A nanobody against a Chryseobacterium T9SS type A sorting domain

The surface covered by the starting nanobody was a patch of β-strands and neighbouring loops on the T9SS type A sorting domain-containing protein of Chryseobacterium. It offered exposed hydrophobic side chains with polar and charged groups around them. Nothing was tested at the bench, so all structures and binding effects here are computed predictions.

The target sequence: MKSGQKLNIAIKNAKRNLKAEIYDMTGQLLTAARGSVEEINKKVNDRMQNLKTGIYIISIYDEDTSLYQSKIIKE

The starting nanobody: QVQLQESGGGLVQAGGSLRLSCAASGTILSLDANGWYRQAPGKERELVAGITDDDGTSYADSVKSRFTISRDNAKNTVYLQMNSLKPEDTAVYYCAAVGLGRRISTYWGQGTQVTVSS

Backbone model:
């Protein structure tokens, strides 16, 4: 993911109260956000724009169920 | 559980090269990304290079074109080739790894010292 690029996170049958978490490779939680898929996409993208070069993990949950996990390269 | 073991550190003259190795072992080796971090005395630990299981790479600006991260899946080993070393590269280098799942799992090696003399 280069500076200025945006992620497009798609989750089928998603509820409106998802939880998204962003971690770095040290396991540090950098942000947590709640909302619909659309709100999560906005909040995750806003946070990612301010992160340094590295590898980050984005996890999105519906309560106890993991719906999405990805590793993102920020350049 | 996954264990990471670094090797290949040492003392080298400026302009020289070193290759660091990070060997992974454990019951299940399902690692989604690996990275090298470094920490010099009095400084924060910083990312040097990272690699994903689909061979995407990321490098700190200070090491681009000089350092190369690579992976040998048959040996469960990640490498950092460090060329054109500078005294500013002096640090303890740590191997790191992450595994995805219901909860992310993160792993660290013990660190290996790299010292670059002028």
């Amino acid at each position: 993911m280069k500076s200025g690029q945006k992620l497009n996170i798609a989750i089928k049958n998603a509820k409106r109260n998802l939880k998204a978490e962003i971690y770095d490779m040290t396991g540090q939680l950098l942000t947590a956000a709640r909302g619909s898929v659309e709100e999560i996409n906005k909040k995750v993208n806003d946070r990612m724009q301010n992160l340094k070069t590295g590898i980050y993990i984005i996890s999105i949950y519906d309560e106890d169920t993991s719906l999405y996990q990805s590793k993102i390269i920020k350049e | 559980q996954v264990q990471l073991q670094e090797s290949g550190g040492g003392l080298v003259q400026a302009g020289g090269s070193l290759r660091l190795s990070c060997a992974a072992s454990g019951t299940i080796l399902s690692l989604d990304a690996n990275g090298w971090y470094r920490q010099a005395p009095g400084k924060e630990r910083e990312l040097v290079a990272g690699i994903t299981d689909d061979d995407g790479t990321s490098y700190a600006d200070s090491v681009k074109s000089r350092f190369t991260i690579s992976r040998d899946n048959a040996k469960n080993t990640v490498y950092l080739q460090m060329n054109s070393l500078k005294p500013e590269d002096t640090a303890v280098y740590y191997c790191a790894a992450v595994g995805l799942g219901r909860r992310i799992s993160t792993y660290w090696g013990q660190g290996t010292q790299v010292t670059v003399s002028s």

Numbering runs sequentially along each chain, without an antibody scheme. The binder's A33 and framework Y37 lay against target M25, while its T52, V98, L100 and I104 covered the target's Y23, I55, I57 and I73. Binder D53 formed a salt bridge with target K71. Each mutant was made from, and compared with, the best design so far, which I call the template.

The first mutant was T106->N in CDR3, where the threonine rested on target T26 and G27. In this binder, the mutation made little difference to predicted binding. The asparagine kept both contacts and hydrogen-bonded to the backbone of target M25, perhaps only repaying the cost of stripping water from its amide. The template kept T106.

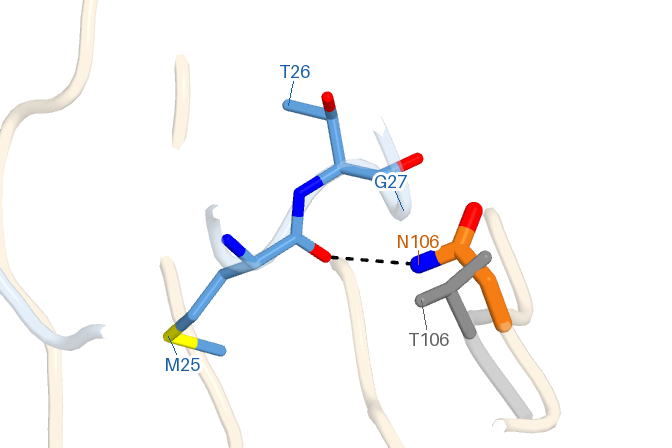
T106->N beside target M25, T26 and G27, with the old side chain gray, the new one orange and target residues blue. In every panel, a dashed line is a polar contact in that particular model; the discussion ignores those that don't recur across predictions.

I104->L changed a CDR3 residue that sat against target Y23 and I57. Modelled binding afterwards was essentially unchanged. Leucine covered the same residues, so the branching of the side chain apparently mattered little, and I104 stayed.

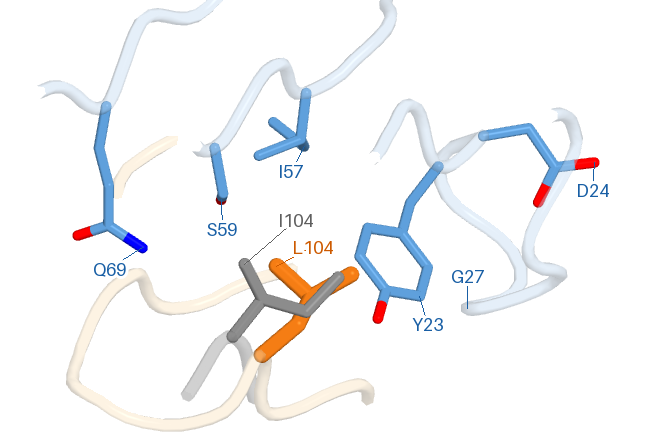
I104->L with target Y23, I57 and their neighbours.

A33->I and N34->M came together in CDR1. The alanine had packed on target M25, which the asparagine only grazed. The pair was predicted to be favorable for binding and became the template. I33 reached target I55, I57 and K71 as well as M25, and binder L47 also settled against M25, whereas M34 stayed peripheral. Better filling of a hydrophobic patch by the isoleucine is the likely explanation, although neither mutation was tried alone.

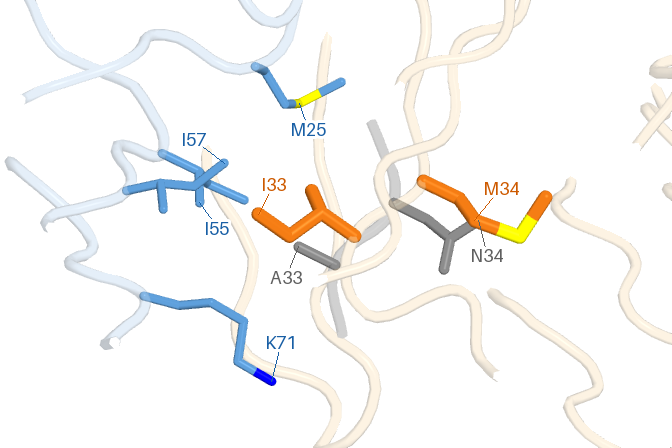
A33->I and N34->M with target M25, I55, I57 and K71.

V98->F and R102->N were both in CDR3. In the template, the valine touched target M25 and the arginine hydrogen-bonded to the backbone of target D64. The computed consequence was greatly weakened binding, and the mutant was dropped. F98 lay on target M25 and T26, while N102 made hydrogen bonds to target Y61 and S66. These contacts do not explain so large a loss, though a rigid ring may have fitted poorly, or the arginine's reach may have been missed.

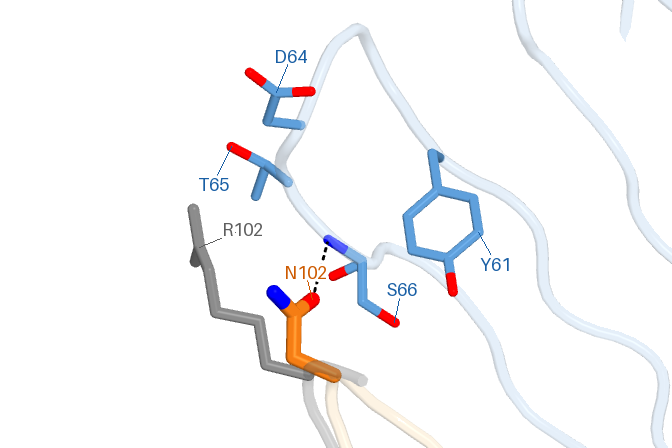
R102->N with target Y61, D64, T65 and S66.

In CDR2, D53->Y replaced the salt-bridge partner of target K71, and S58->D replaced a serine that touched target G54 and I55 and hydrogen-bonded to the G54 backbone. After these mutations the predicted affinity was lower, so neither was kept. Y53 hardly reached K71, which paired with binder D32 instead, and D58 kept the packing without the hydrogen bond. Losing the original ion pair, or placing a carboxylate against a nonpolar surface, could each have been responsible.

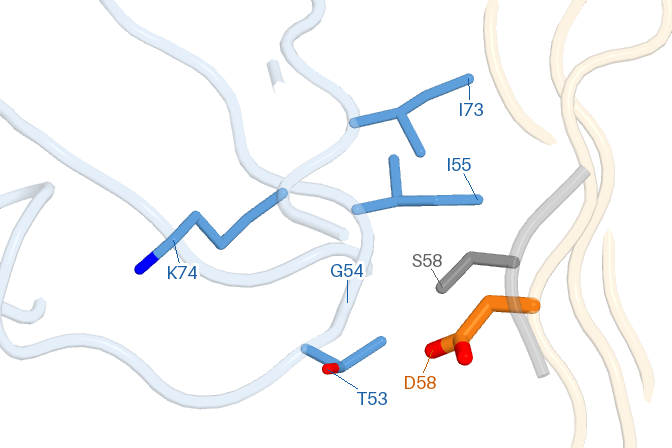
S58->D with target T53, G54, I55, I73 and K74.

V98->R and I104->Q altered the CDR3 residues lying on target M25 and on target Y23 and I57, respectively. Together they seemed to leave the modelled affinity intact. R98 packed on target M25 and I57, presumably through its aliphatic stem, while Q104 made no lasting contact. Binder R102 found a salt bridge with target E21 but also came near the like-charged target K19. Gains and losses may have cancelled, and the template stood.

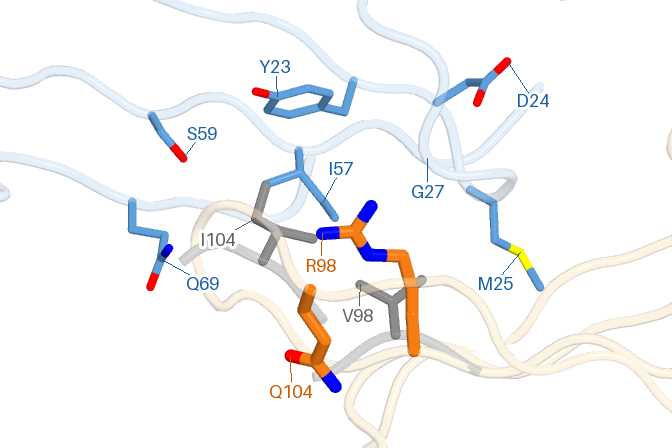
V98->R and I104->Q with target Y23, M25, I57 and nearby residues.

L29->F enlarged a CDR1 residue that had no stable contact with the target. In this binder it did not appreciably alter predicted binding. The ring also stayed clear of the target, and a new salt bridge between binder D32 and target K71 brought no evident benefit. L29 was retained.

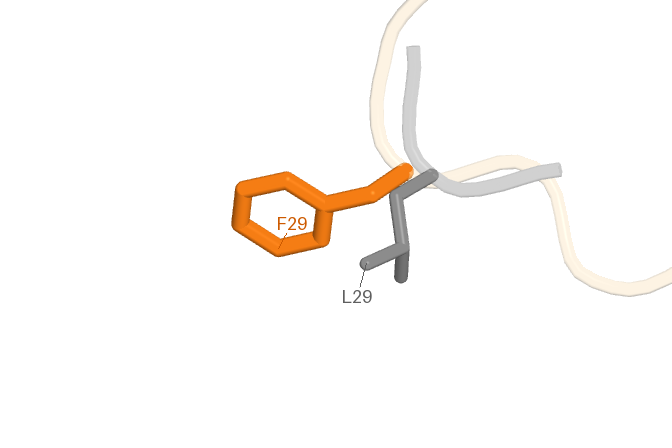
L29->F, with no target residue near enough to be drawn.

G56->M put a side chain on a CDR2 glycine that had only brushed target I55 and I73. Computed binding to the target was reduced, and the glycine stayed. The methionine did pack on I73, so an extra hydrophobic contact was not enough. Glycine allows backbone angles that other residues resist, and this loop may have needed them.

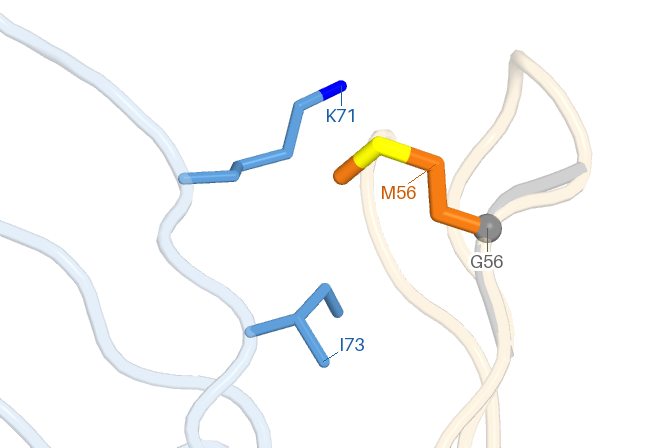
G56->M with target K71 and I73.

T52->I in CDR2 was paired with V98->E in CDR3. The threonine had lain against target I55 and K71, and the valine against target M25. The combination was predicted to be strongly unfavorable and was discarded. No reliable bound arrangement emerged, so there were no new contacts to inspect. Since arginine had been tolerated at 98, I would suspect the shorter, acidic glutamate beside a hydrophobic patch, but the isoleucine could equally be to blame.

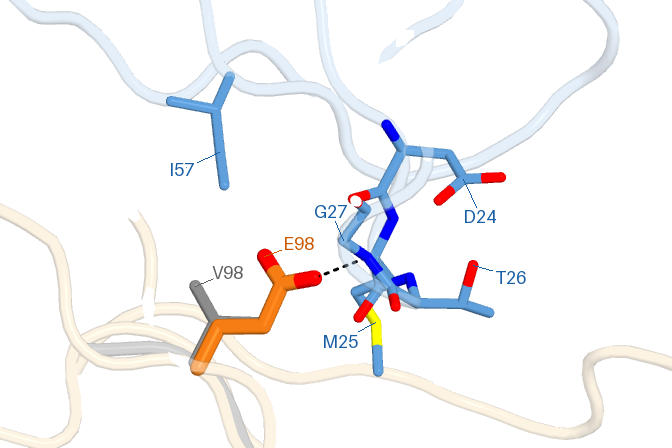
V98->E with target D24, M25, T26, G27 and I57.

G35->A changed a CDR1 glycine at the fringe of target M25, and R102->G removed the CDR3 side chain that bonded to the backbone of target D64. The predicted consequence was weakened binding, leaving the template in place. A35 just reached target I55, G102 held nothing steadily, and binder L47, T52 and L100 lost contacts with target M25, I55 and Q69, respectively. A looser CDR3 is a plausible cause, though crowding by the new methyl group cannot be excluded.

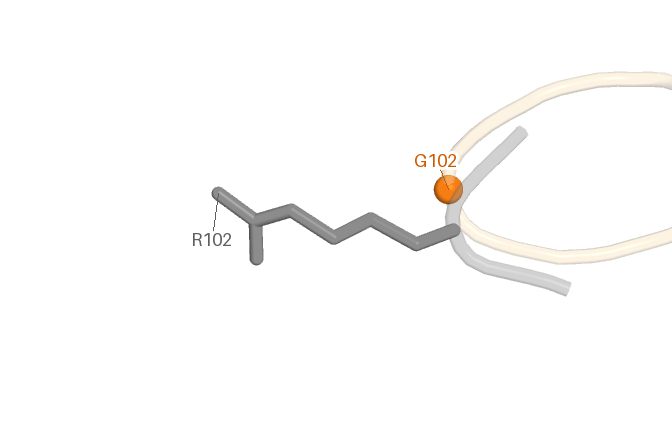
R102->G, with the old binder laid onto the new pose and no target residue near enough to be drawn.

R103->D reversed the charge of a CDR3 residue that had no persistent target contact. Afterwards the expected affinity was about the same. The aspartate did not engage the target either, suggesting that charge mattered little here, and it was not adopted.

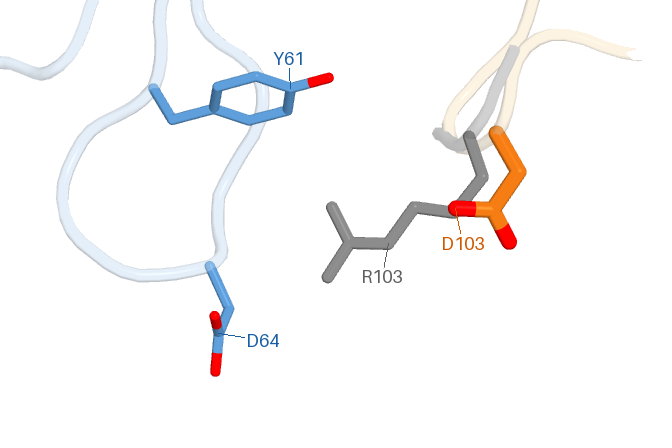
R103->D with target Y61 and D64.

G50->K and Y59->K introduced lysines into CDR2, where the glycine had skimmed target M25 and I55 and the tyrosine had skimmed target T53. They seemed to diminish the modelled affinity severely and were both rejected. The mutant could not be placed on the target with confidence. A long, charged side chain at 50 probably had no room beside those hydrophobic residues, although its effect was not separated from that of K59.

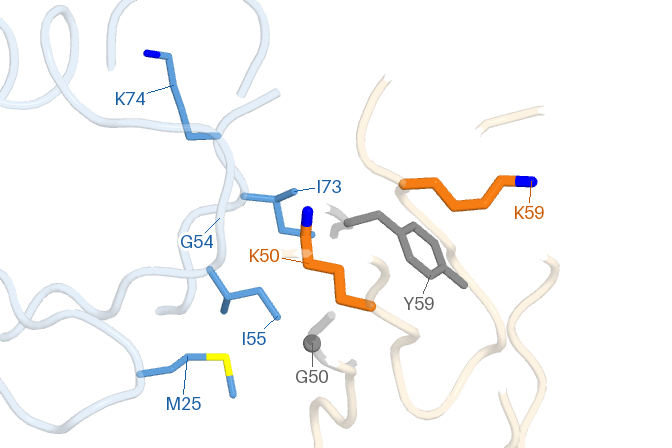
G50->K and Y59->K with target M25, G54, I55, I73 and K74.

R103->P returned to the CDR3 arginine that made no steady contact. In this binder, the mutation boosted predicted binding and was carried into the template. Proline did not engage the target itself, but the adjacent R102 now packed on target Y61 and hydrogen-bonded to the backbone of target E63, while binder L47 left target M25. Removing the positive charge with aspartate had not helped, so I infer that proline's constrained backbone held the loop in a more suitable shape.

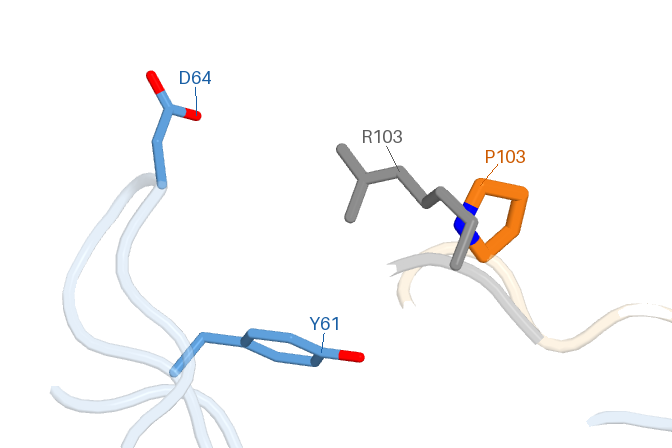
R103->P with target Y61 and D64.

L31->F changed another CDR1 leucine lying off the interface. Binding to the target was predicted to be much as before. The phenylalanine likewise found nothing to rest on, which probably explains the indifference, and L31 remained.

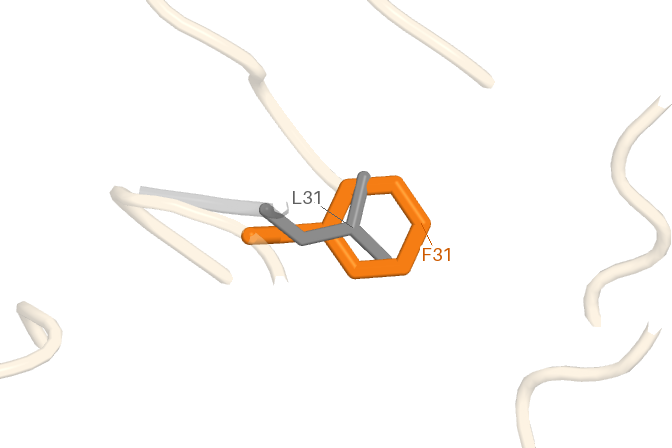
L31->F, with no target residue near enough to be drawn.

T57->S and Y59->H trimmed CDR2 residues that only lightly touched target I73 and T53, respectively. The pair was roughly neutral for computed binding and was not taken forward. Both contacts stayed marginal, and binder S58 slipped off target I55. This edge of the interface apparently tolerated conservative changes.

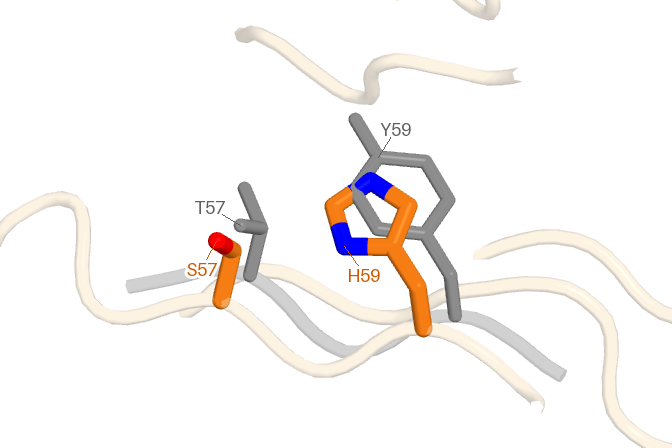
T57->S and Y59->H, with no target residue near enough to be drawn.

S30->R changed a CDR1 serine with no regular contact, while S58->A removed the CDR2 hydroxyl from a residue that touched target G54 and I55 and hydrogen-bonded to the G54 backbone. The predicted consequence was strengthened binding, and this mutant became the template. R30 stayed off the target and A58 packed only on G54. The contacts do not explain the gain, and neither mutation can be credited alone. The serine's hydrogen bond was dispensable here, which makes its loss a less likely explanation for the earlier D53->Y and S58->D result.

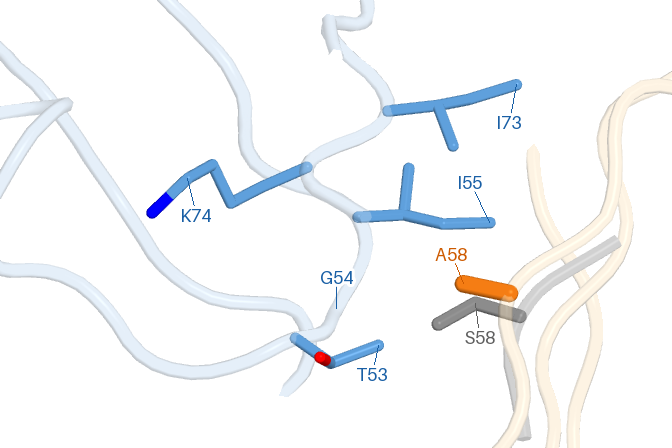
S58->A with target T53, G54, I55, I73 and K74.

That mutant was the best overall, carrying S30->R, A33->I, N34->M, S58->A and R103->P. It was predicted to bind far better than the starting nanobody, with moderate confidence in the modelled interface.

The final sequence: QVQLQESGGGLVQAGGSLRLSCAASGTILRLDIMGWYRQAPGKERELVAGITDDDGTAYADSVKSRFTISRDNAKNTVYLQMNSLKPEDTAVYYCAAVGLGRPISTYWGQGTQVTVSS

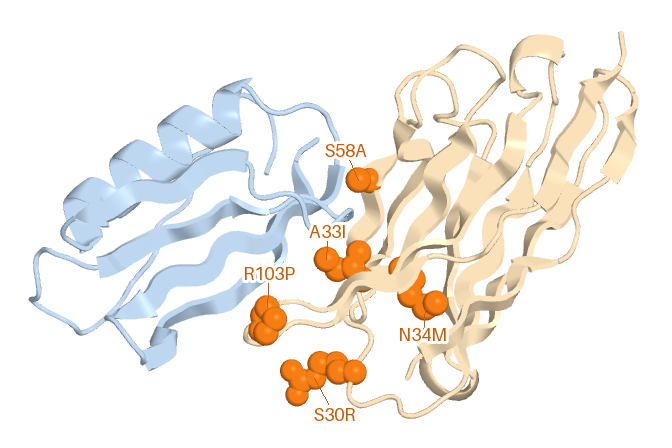
The whole final complex, with the target pale blue, the binder pale orange and side chains that differ from the start as orange spheres.

Taken together, the predictions favored close nonpolar cover over the target's M25, I55 and I57. In the binder, that came from isoleucine at 33, supported by T52, V98 and L100, with framework aromatics Y37 and W108 against the target loop bearing M25 and T26. Either isoleucine or leucine at 104 suited target Y23 and I57. Around this core, the preferred design kept an acidic residue at 53 for target K71, a backbone hydrogen bond from G101 to target Q69, and arginine at 102, followed by proline, to engage target Y61, E63 and D64. Small residues were favored in CDR2, with glycine at 50 and 56 and alanine at 58.

The predictions argued against methionine at binder position 56 and, less certainly because the mutations came in pairs, against lysine at 50, isoleucine at 52, aspartate at 58, phenylalanine or glutamate at 98, and giving up D53 or R102. Extra bulk at 29 or 31 offered no predicted gain, and an added hydrogen bond or hydrophobic contact was not in itself a sign of a better design.